# Design review: a minibinder against a thioredoxin family protein

The target was a thioredoxin family protein from the Bacteroidota/Chlorobiota group.

Target sequence: MARSYDAPVLLFKHSAACGISHAVRRRLEALTAPDDPPVYEVVVQHTPGLSQEIARRFGVRHASPQVLLLWRGEAVYDASHSRIRAEAVRAALPRSSPR

Starting binder sequence: SSVRAYLLRPLRPRRRRRGGEEEVPLVIFLLESEDEPPVLLFEVEAGKPVDADELRELLLRVLDEHAGIKDPVERARAVARAFLKAIEERRAAQ

Co-folded model of the target and the binder:
């Protein structure tokens, strides 16, 4: 089961009124491999206040579209607009190797 | 103060080993208070079977145990770690 303490999860801030956000949404639907993080959608228009609290909690200035990769309760990667790509998300995933 | 919960659906249902697709929602808990700005506490995968009342009781106890932490973000992090541990311990005892 995906929890940010057990495995990374991706939060996707989506603007339902924005064509760029819809294009990014379709791009993120490609994250279907077993090692890909689950993607949870926050529709900015439908969840008043939540986007601001995500920004405050994780220290990432709000944007939409935006993704935050959560790992062990922290945002370890974020990207907005055209920087949001499935391969970029995969590259940011935590590794099991010792540091 | 009150605890508000946000139910987030996954963008795509996850495929199970048995071939079925399952929607596994994520619950985000937000602490609201008139005296302080709202604080996002943590995210928990909604799943089988922890009683909703039991979850609320555990969360309230963990919040009380960490009430001495003044920074809301640090408090939320500490609460999240303790709550997830308590859930795992409860599941192991059942």
């Amino acid at each position: 089961m995906a929890r940010s303490y057990d495995a990374p999860v991706l939060l996707f801030k989506h603007s339902a009124a924005c064509g760029i956000s819809h294009a990014v949404r379709r791009r993120l639907e490609a994250l279907t491999a077993p090692d890909d993080p689950p993607v949870y959608e926050v529709v900015v228009q439908h969840t008043p206040g939540l986007s601001q609290e995500i920004a405050r909690r994780f220290g990432v200035r709000h944007a939409s579209p935006q993704v935050l990769l959560l790992w062990r309760g922290e945002a370890v990667y974020d990207a907005s607009h055209s920087r949001i790509r499935a391969e970029a998300v995969r590259a940011a995933l935590p590794r099991s190797s010792p540091r | 103060s009150s605890v508000r919960a946000y139910l987030l659906r996954p963008l795509r249902p996850r495929r199970r080993r048995r071939g079925g697709e399952e929607e596994v929602p994520l619950v985000i808990f937000l602490l609201e208070s008139e005296d302080e700005p709202p604080v996002l506490l943590f995210e928990v995968e909604a799943g089988k079977p922890v009683d909703a009342d039991e979850l609320r009781e555990l969360l309230l106890r963990v919040l009380d145990e960490h009430a001495g932490i003044k920074d809301p973000v640090e408090r939320a992090r500490a609460v999240a770690r303790a709550f997830l541990k308590a859930i795992e311990e409860r599941r192991a005892a059942q």

All structures and outcomes described here were predicted by a model, and none was measured in an experiment.

## Mutant 1

The starting binder, serving as the first parent, received Asp35→Ser, Glu45→Asp and Leu84→Glu. Loop residue Asp35 and helical Leu84 had no lasting target contact, while Glu45, on strand 5, grazed target Arg3 and Tyr40. The mutant came out about level in the prediction and was not kept. None of the new side chains engaged the target, suggesting that these positions contributed little.

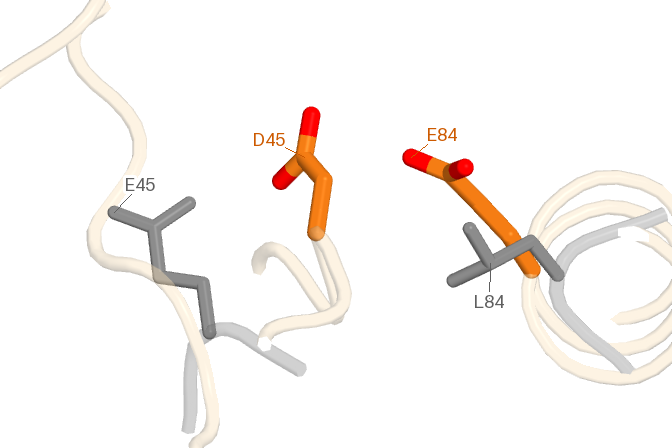
Leu84→Glu and Glu45→Asp, with the parent laid onto the new pose, old side chains gray and new ones orange; target residues, otherwise blue, are too distant to appear. Only one of the repeated predictions is pictured each time, with dashes for its possible hydrogen bonds; the text counts only contacts that most of the models share.

## Mutant 2

Pro10→Ile and Leu40→Phe were combined with Arg77→Asn and Leu84→Gln, both outside the interface on helix 2. Binder Pro10 had rested on target Tyr40, and Leu40 on target Ile54 and Arg57. The result was a predicted loss. No reliable pose emerged, so loosening of the loop or crowding by the larger phenylalanine remained conjecture.

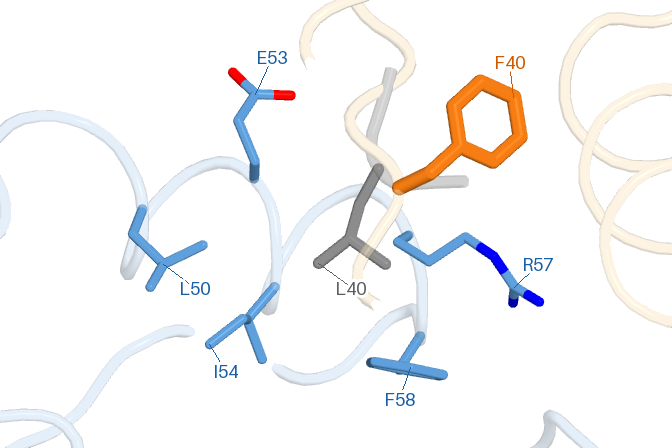
Leu40→Phe laid onto the parent's pose, near target Leu50, Glu53, Ile54, Arg57 and Phe58.

## Mutant 3

This mutant carried Leu11→Glu and Pro38→His in loops, plus Ala76→Trp and Arg81→Glu at noncontacting helix positions. Binder Leu11 had nestled among target Arg25, Leu28, Glu29, Val39 and Glu41, while binder Pro38 met target Glu53 and Arg56. It underperformed badly in silico and could not be placed with confidence. Putting a carboxylate into a partly hydrophobic site flanked by two glutamates was a plausible cause.

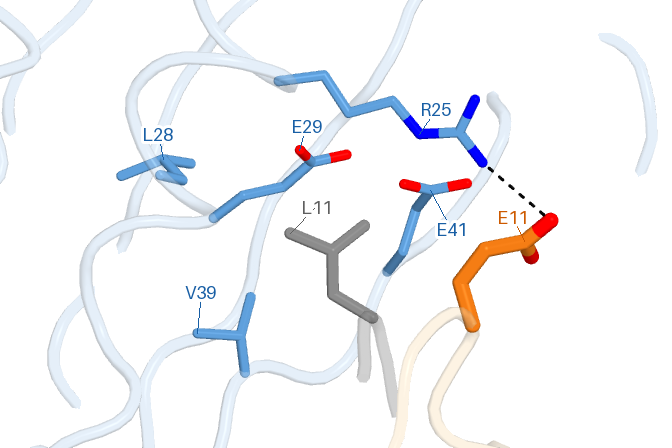
Leu11→Glu with target Arg25, Leu28, Glu29, Val39 and Glu41.

## Mutant 4

The mutations were Leu26→Arg, Glu45→Thr and Arg77→Lys. Binder Leu26, on strand 4, had lain against target Tyr40, whereas Glu45 was peripheral and Arg77 made no contact. The mutant was inferior by the score, and its pose was uncertain. Since Glu45 had already tolerated a change, suspicion fell mainly on the charge introduced where leucine had covered an aromatic ring.

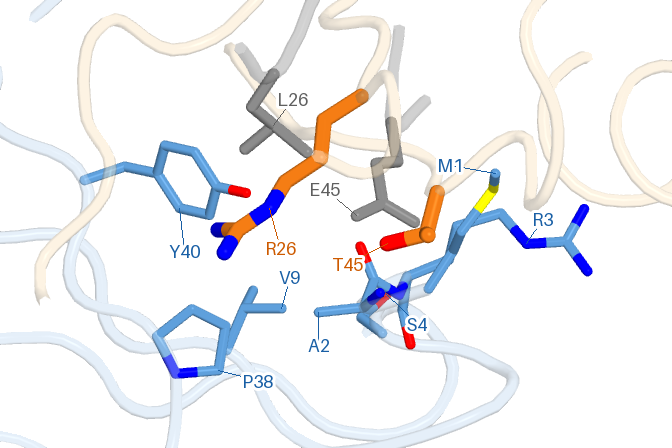
Leu26→Arg and Glu45→Thr laid onto the parent's pose, with target residues including Arg3, Val9, Pro38 and Tyr40.

## Mutant 5

Arg12→Tyr accompanied Glu45→Phe and Val73→Asp. Of the three binder residues, only Arg12 had made a substantial contact, reaching from its loop to target Thr32. This was a poorer predicted binder. Two charged side chains had become bulky aromatics, but without a dependable pose the contacts offered no explanation.

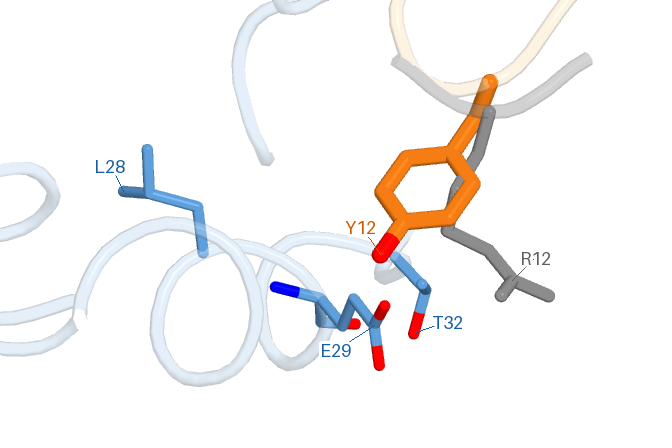
Arg12→Tyr beside target Leu28, Glu29 and Thr32.

## Mutant 6

Strands 4 and 5 took Val24→Glu, Ile28→Ala, Glu43→Pro and Glu45→Asp. The binder's Val24 backbone had hydrogen-bonded to target Tyr40. The others had made light contacts, Ile28 with target Leu50, Glu43 with target Ser4 and Leu70, and Glu45 as before. The mutant came out behind in the prediction, with no trustworthy pose. Proline lacks the amide hydrogen used in strand pairing and alanine offers little packing, so the binder's own sheet may have suffered.

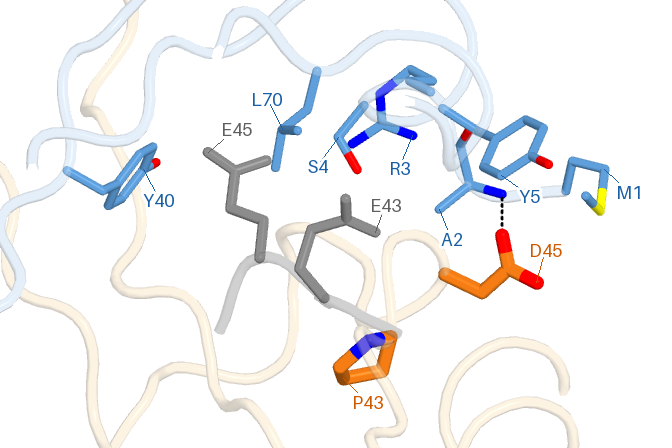
Glu43→Pro and Glu45→Asp near target Met1 through Tyr5, Tyr40 and Leu70.

## Mutant 7

Pro25→Met, Leu26→Ile, Pro38→Gln and Leu40→Glu were made together. The first two binder residues had bordered target Tyr40, and the other two had met the target helix carrying Glu53, Ile54 and Arg57. The prediction was essentially unchanged, and the parent stayed. In a shifted pose, binder Ile26 still covered target Tyr40, but Gln38 and Glu40 had left the helix. The original contacts at those two positions therefore seemed dispensable.

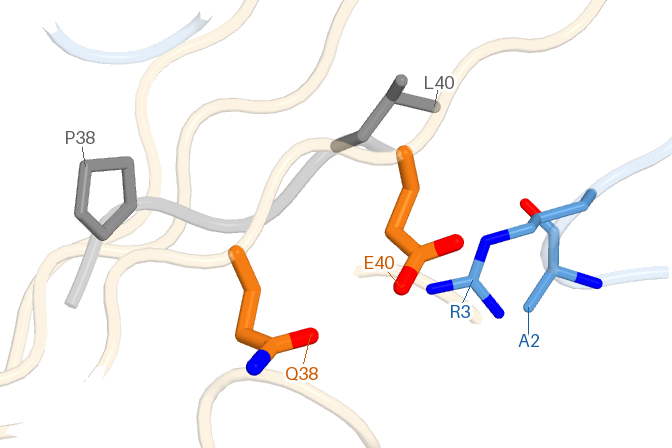
Leu40→Glu and Pro38→Gln with target Ala2 and Arg3, the parent laid onto the new pose.

## Mutant 8

Leu11→His was joined by Leu40→Asn, Glu45→Ala and Arg77→Glu. The binder's two leucines had supplied the main contacts, Leu11 around target Leu28 and Val39, and Leu40 at target Ile54 and Arg57. A large predicted loss followed, leaving the pose unresolved. Because binder position 40 had accepted a polar residue in mutant 7, the polar ring replacing Leu11 was the likelier problem.

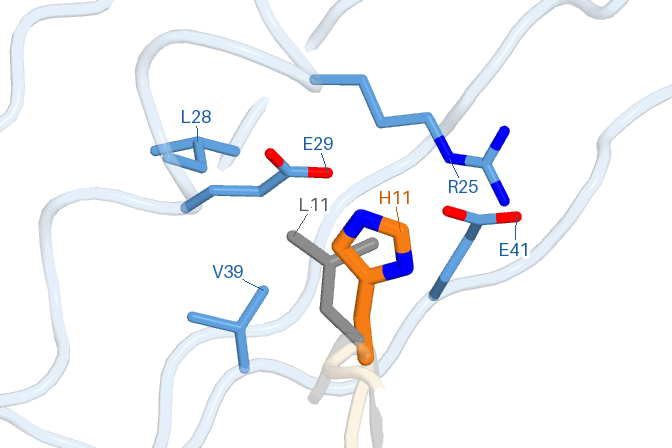
Leu11→His among target Arg25, Leu28, Glu29, Val39 and Glu41.

## Mutant 9

This mutant introduced Arg9→Pro, Pro25→Trp and Val39→Phe. Binder Arg9 had shared a backbone hydrogen bond with target Glu41, while binder Pro25 and Val39 only brushed target Tyr40 and Glu53, respectively. It came out far ahead in the prediction and became the parent, carrying all three mutations forward.

The pose shifted, and binder Phe39 settled against target Tyr5, Phe58, Leu70 and Gly73, a largely hydrophobic patch well suited to an aromatic ring. Pro9 kept the backbone bond and may have stiffened its loop, while Trp25 remained marginal. Binder Glu43 gained packing against target Tyr40 as Leu8 lost it. Phe39 offered the clearest explanation, although it was not tested alone.

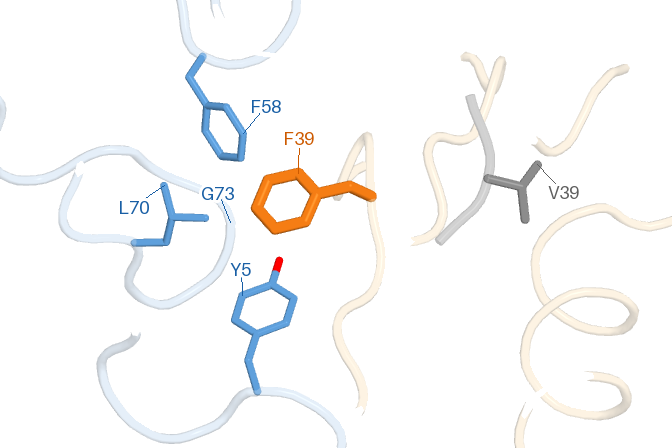
Val39→Phe with target Tyr5, Phe58, Leu70 and Gly73, the earlier binder laid onto the new pose.

## Mutant 10

The new parent received Arg12→Lys, Leu31→Ile, Phe42→Trp and Glu88→Thr. Binder Arg12 had touched target Thr32, and the Leu31 backbone had bonded to target Arg57. Phe42 had lain along target Ala2 to Ser4, with Glu88 skimming target Met1. The two designs were about equal by the score, so the parent stood. Lys12 moved to target Glu29 and the other three disengaged, implying that packing on the target's N-terminus added little.

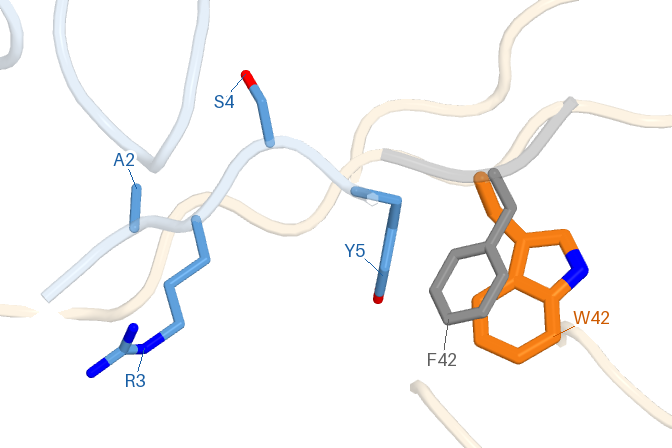
Phe42→Trp alongside target Ala2, Arg3, Ser4 and Tyr5.

## Mutant 11

Pro10→Gly, Leu11→Lys and Phe39→Ile altered binder loop residues that had contacted, in turn, the target's Tyr40, its Leu28 site and its Phe58 patch. The mutant was far inferior by the score. In a shifted pose, Gly10 made only glancing contacts, Lys11 retained just the backbone bond to target Val39, and Ile39 reached only target Phe58. Hydrophobic packing had thinned at three places at once, which probably explained the size of the loss.

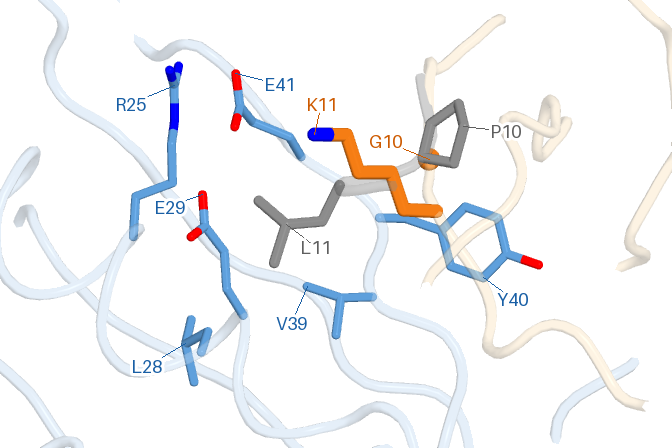
Leu11→Lys and Pro10→Gly with target Arg25, Leu28, Glu29 and Val39 through Glu41.

## Mutant 12

The mutations were Arg4→Trp, Tyr6→Met, Pro38→Tyr and Glu43→Gln. Binder Arg4 had formed a salt bridge with target Glu53, though close to the like charge of target Arg57. Tyr6 had leaned on target Leu50, and the binder's Pro38 backbone had bonded to target Arg57. Glu43 had paired with target Arg3 and hydrogen-bonded to target Tyr40. This was a much poorer predicted binder, with no credible pose. Removing two salt bridges together may have been responsible.

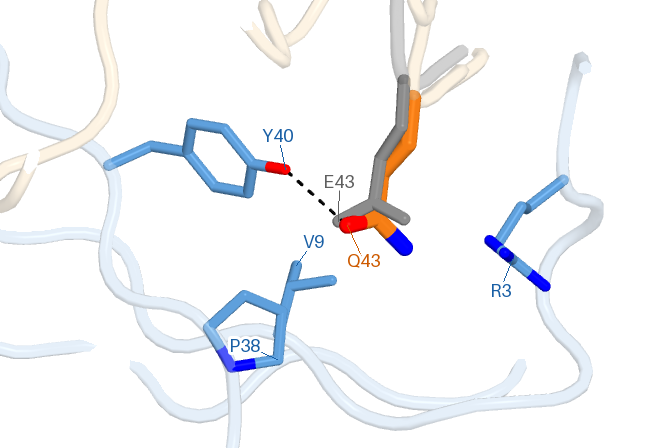
Glu43→Gln near target Arg3, Val9, Pro38 and Tyr40.

## Mutant 13

Leu30→Phe and Leu41→Gln came with Asp35→Ser and Arg91→Lys, both outside the interface. Binder Leu30, on strand 4, had touched target Glu53. Leu41, on strand 5, had contacted target Tyr5 and Val9 and shared a backbone bond with that tyrosine. The mutant outperformed the parent in silico and replaced it, with all four mutations retained.

Phe30 spread across target Leu50, Glu53, Ile54 and Arg57, and Gln41 hydrogen-bonded to target Ser4 while staying against Tyr5. Binder Tyr6 gained a hydrogen bond to target Glu53, and Leu8 returned to target Tyr40. Broader coverage of the helix by the phenyl ring was a likely contributor, though inseparable from the other changes.

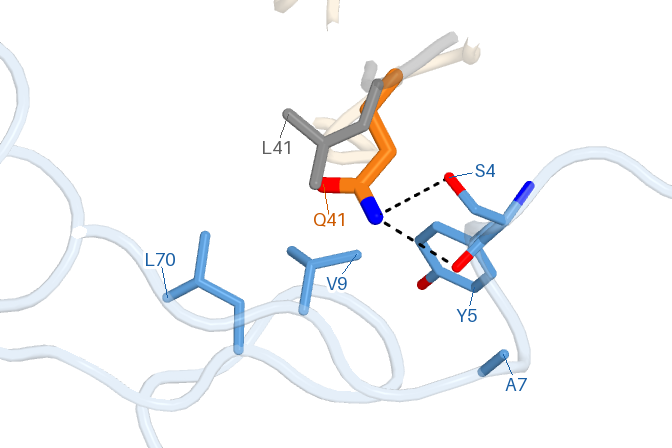
Leu41→Gln with target Ser4, Tyr5, Ala7, Val9 and Leu70.

## Mutant 14

Pro10→Leu, Leu11→Val and Arg12→Gly changed the binder loop that ran from target Tyr40 past Leu28 to Thr32. The outcome was a predicted loss. Val11 still held target Val39 and Glu41 but no longer reached Arg25, Leu28 or Glu29 on the target helix. Leu10 met target Pro38 and Tyr40, and binder Pro13 took over the Thr32 contact. These additions apparently failed to offset the shorter side chains at binder positions 11 and 12.

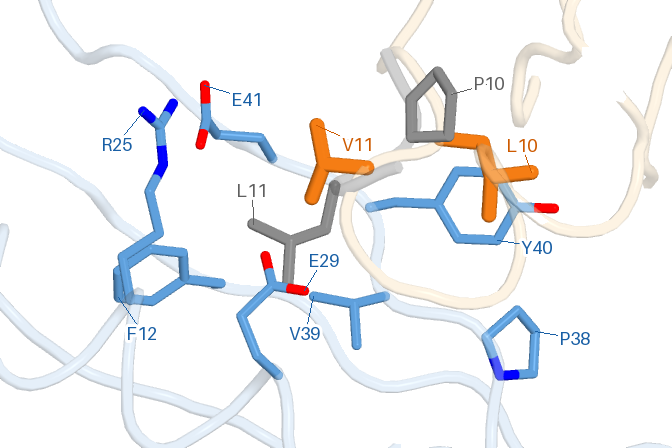
Leu11→Val and Pro10→Leu with target Phe12, Arg25, Glu29 and Pro38 through Glu41.

## Mutant 15

This mutant combined Pro9→Arg, Leu26→Ile, Glu43→Val and, at a noncontacting helix position, Leu58→Arg. Binder Pro9 had lain against target Glu41, while Leu26 and Glu43 flanked target Tyr40, the glutamate with a hydrogen bond. It came out behind in the prediction. Arg9 kept only the backbone bond, Val43 lost contact, and Ile26 packed as before. Since Ile26 had been tolerated in mutant 7, positions 9 and 43 were the more probable sources.

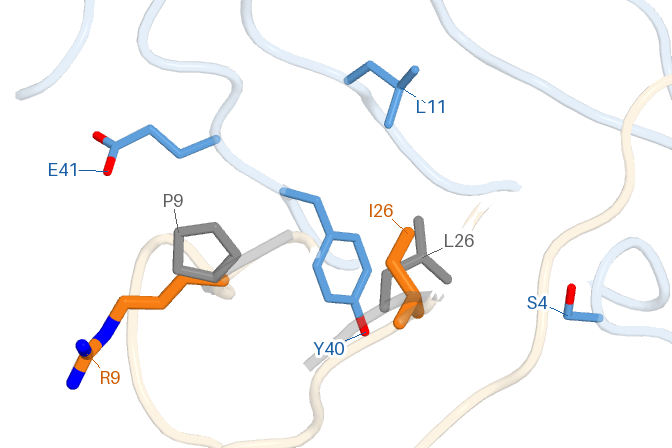
Pro9→Arg and Leu26→Ile beside target Ser4, Leu11, Tyr40 and Glu41.

## Mutant 16

Arg4→Glu, Pro9→Val and Ile28→Val were applied together. Binder Arg4 had been salt-bridged to target Glu53, Pro9 had engaged target Glu41, and Ile28 had just reached target Leu50. The mutant underperformed severely in silico, and its placement was unreliable. The charge reversal plausibly turned attraction into repulsion, perhaps compounded by a looser loop without proline.

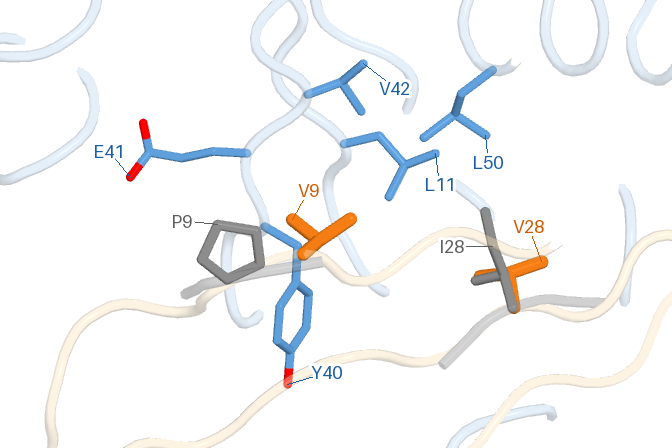
Pro9→Val and Ile28→Val laid onto the parent's pose, with target Leu11, Tyr40, Glu41, Val42 and Leu50.

## Mutant 17

The parent took Pro9→Val, Leu26→Asn, Phe30→Tyr and Phe42→Tyr. Binder Pro9 and Leu26 had contacted target Glu41 and Tyr40, respectively, and Phe30 had covered the target helix around Ile54. Phe42 no longer had a steady partner. The predicted loss was large, and no firm pose was found. Polar groups at binder positions 26 and 30 may have suited those hydrophobic contacts poorly, but Val9, shared with mutant 16, was also suspect.

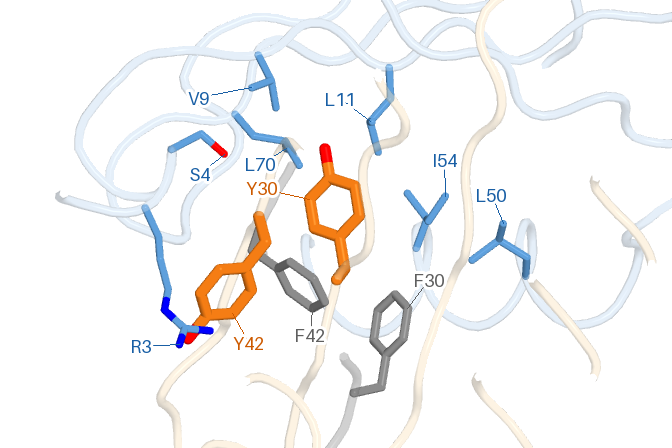
Phe30→Tyr and Phe42→Tyr laid onto the parent's pose, with target residues including Arg3, Ser4, Leu50, Ile54 and Leu70.

## Mutant 18

Arg4→Gly, Leu11→Ile and Phe39→Glu came with Phe42→Met. The first three binder residues had engaged the target's Glu53, Leu28 site and Phe58 patch, respectively, while Phe42 had no lasting contact. The mutant came out far behind in the prediction. The pose moved, Gly4 and Glu39 lost the target, and binder Tyr6 let go of target Glu53. Ile11 preserved most of leucine's contacts, and Met42 grazed the target's N-terminus. The vacated hydrophobic patch and missing salt bridge were thus the likeliest causes.

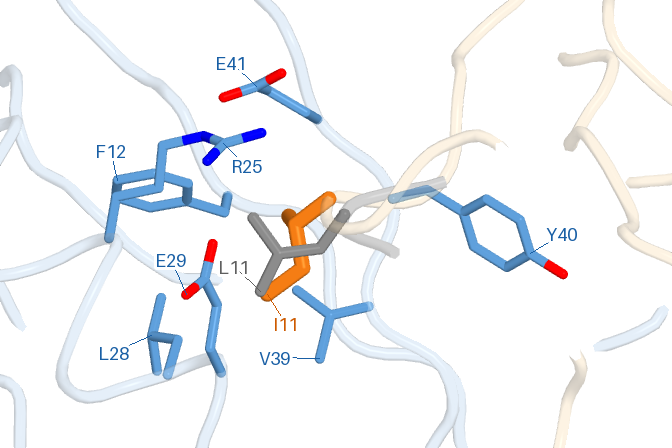
Leu11→Ile with target Phe12, Arg25, Leu28, Glu29 and Val39 through Glu41.

## The resulting design

Mutant 13 was the best design overall, far superior to the start by the score and with a confidently modelled interface. It carried Arg9→Pro, Pro25→Trp and Val39→Phe from mutant 9, together with its own Leu30→Phe, Asp35→Ser, Leu41→Gln and Arg91→Lys.

Final binder sequence: SSVRAYLLPPLRPRRRRRGGEEEVWLVIFFLESESEPPFLQFEVEAGKPVDADELRELLLRVLDEHAGIKDPVERARAVARAFLKAIEERKAAQ

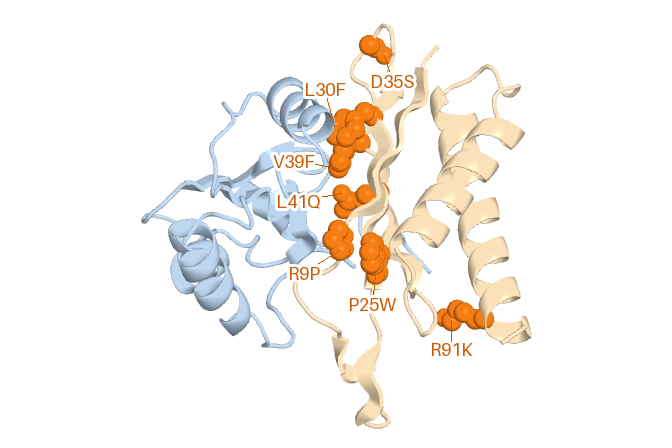
The whole final complex, with the target pale blue, the binder pale orange and side chains that differ from the start as orange spheres.

## What the predictions favored

The predictions favored three hydrophobic anchors on the binder. Leucine at position 11 spanned from target Val39 and Glu41 to the helix bearing Leu28. Phenylalanine at 39 covered target Phe58, Leu70 and Gly73, and phenylalanine at 30 lay across target Leu50, Glu53, Ile54 and Arg57. Binder Pro9 and Leu11 also made backbone hydrogen bonds to the target strand, while nonpolar Leu8, Pro10 and Leu26 gathered around target Tyr40.

The favored polar residues had specific partners: binder Arg4 and Tyr6 with target Glu53, binder Glu43 with target Tyr40, and binder Gln41 with target Ser4.

The predictions disfavored mutants with a charged, polar or shorter residue at binder position 11, a smaller or acidic one in place of Phe39, or a polar one at 26. Those lacking Arg4, Pro10 or Glu43, or giving up Pro9, also fell behind. Every mutant changed several residues, so these preferences were inferred from recurring patterns and modelled contacts.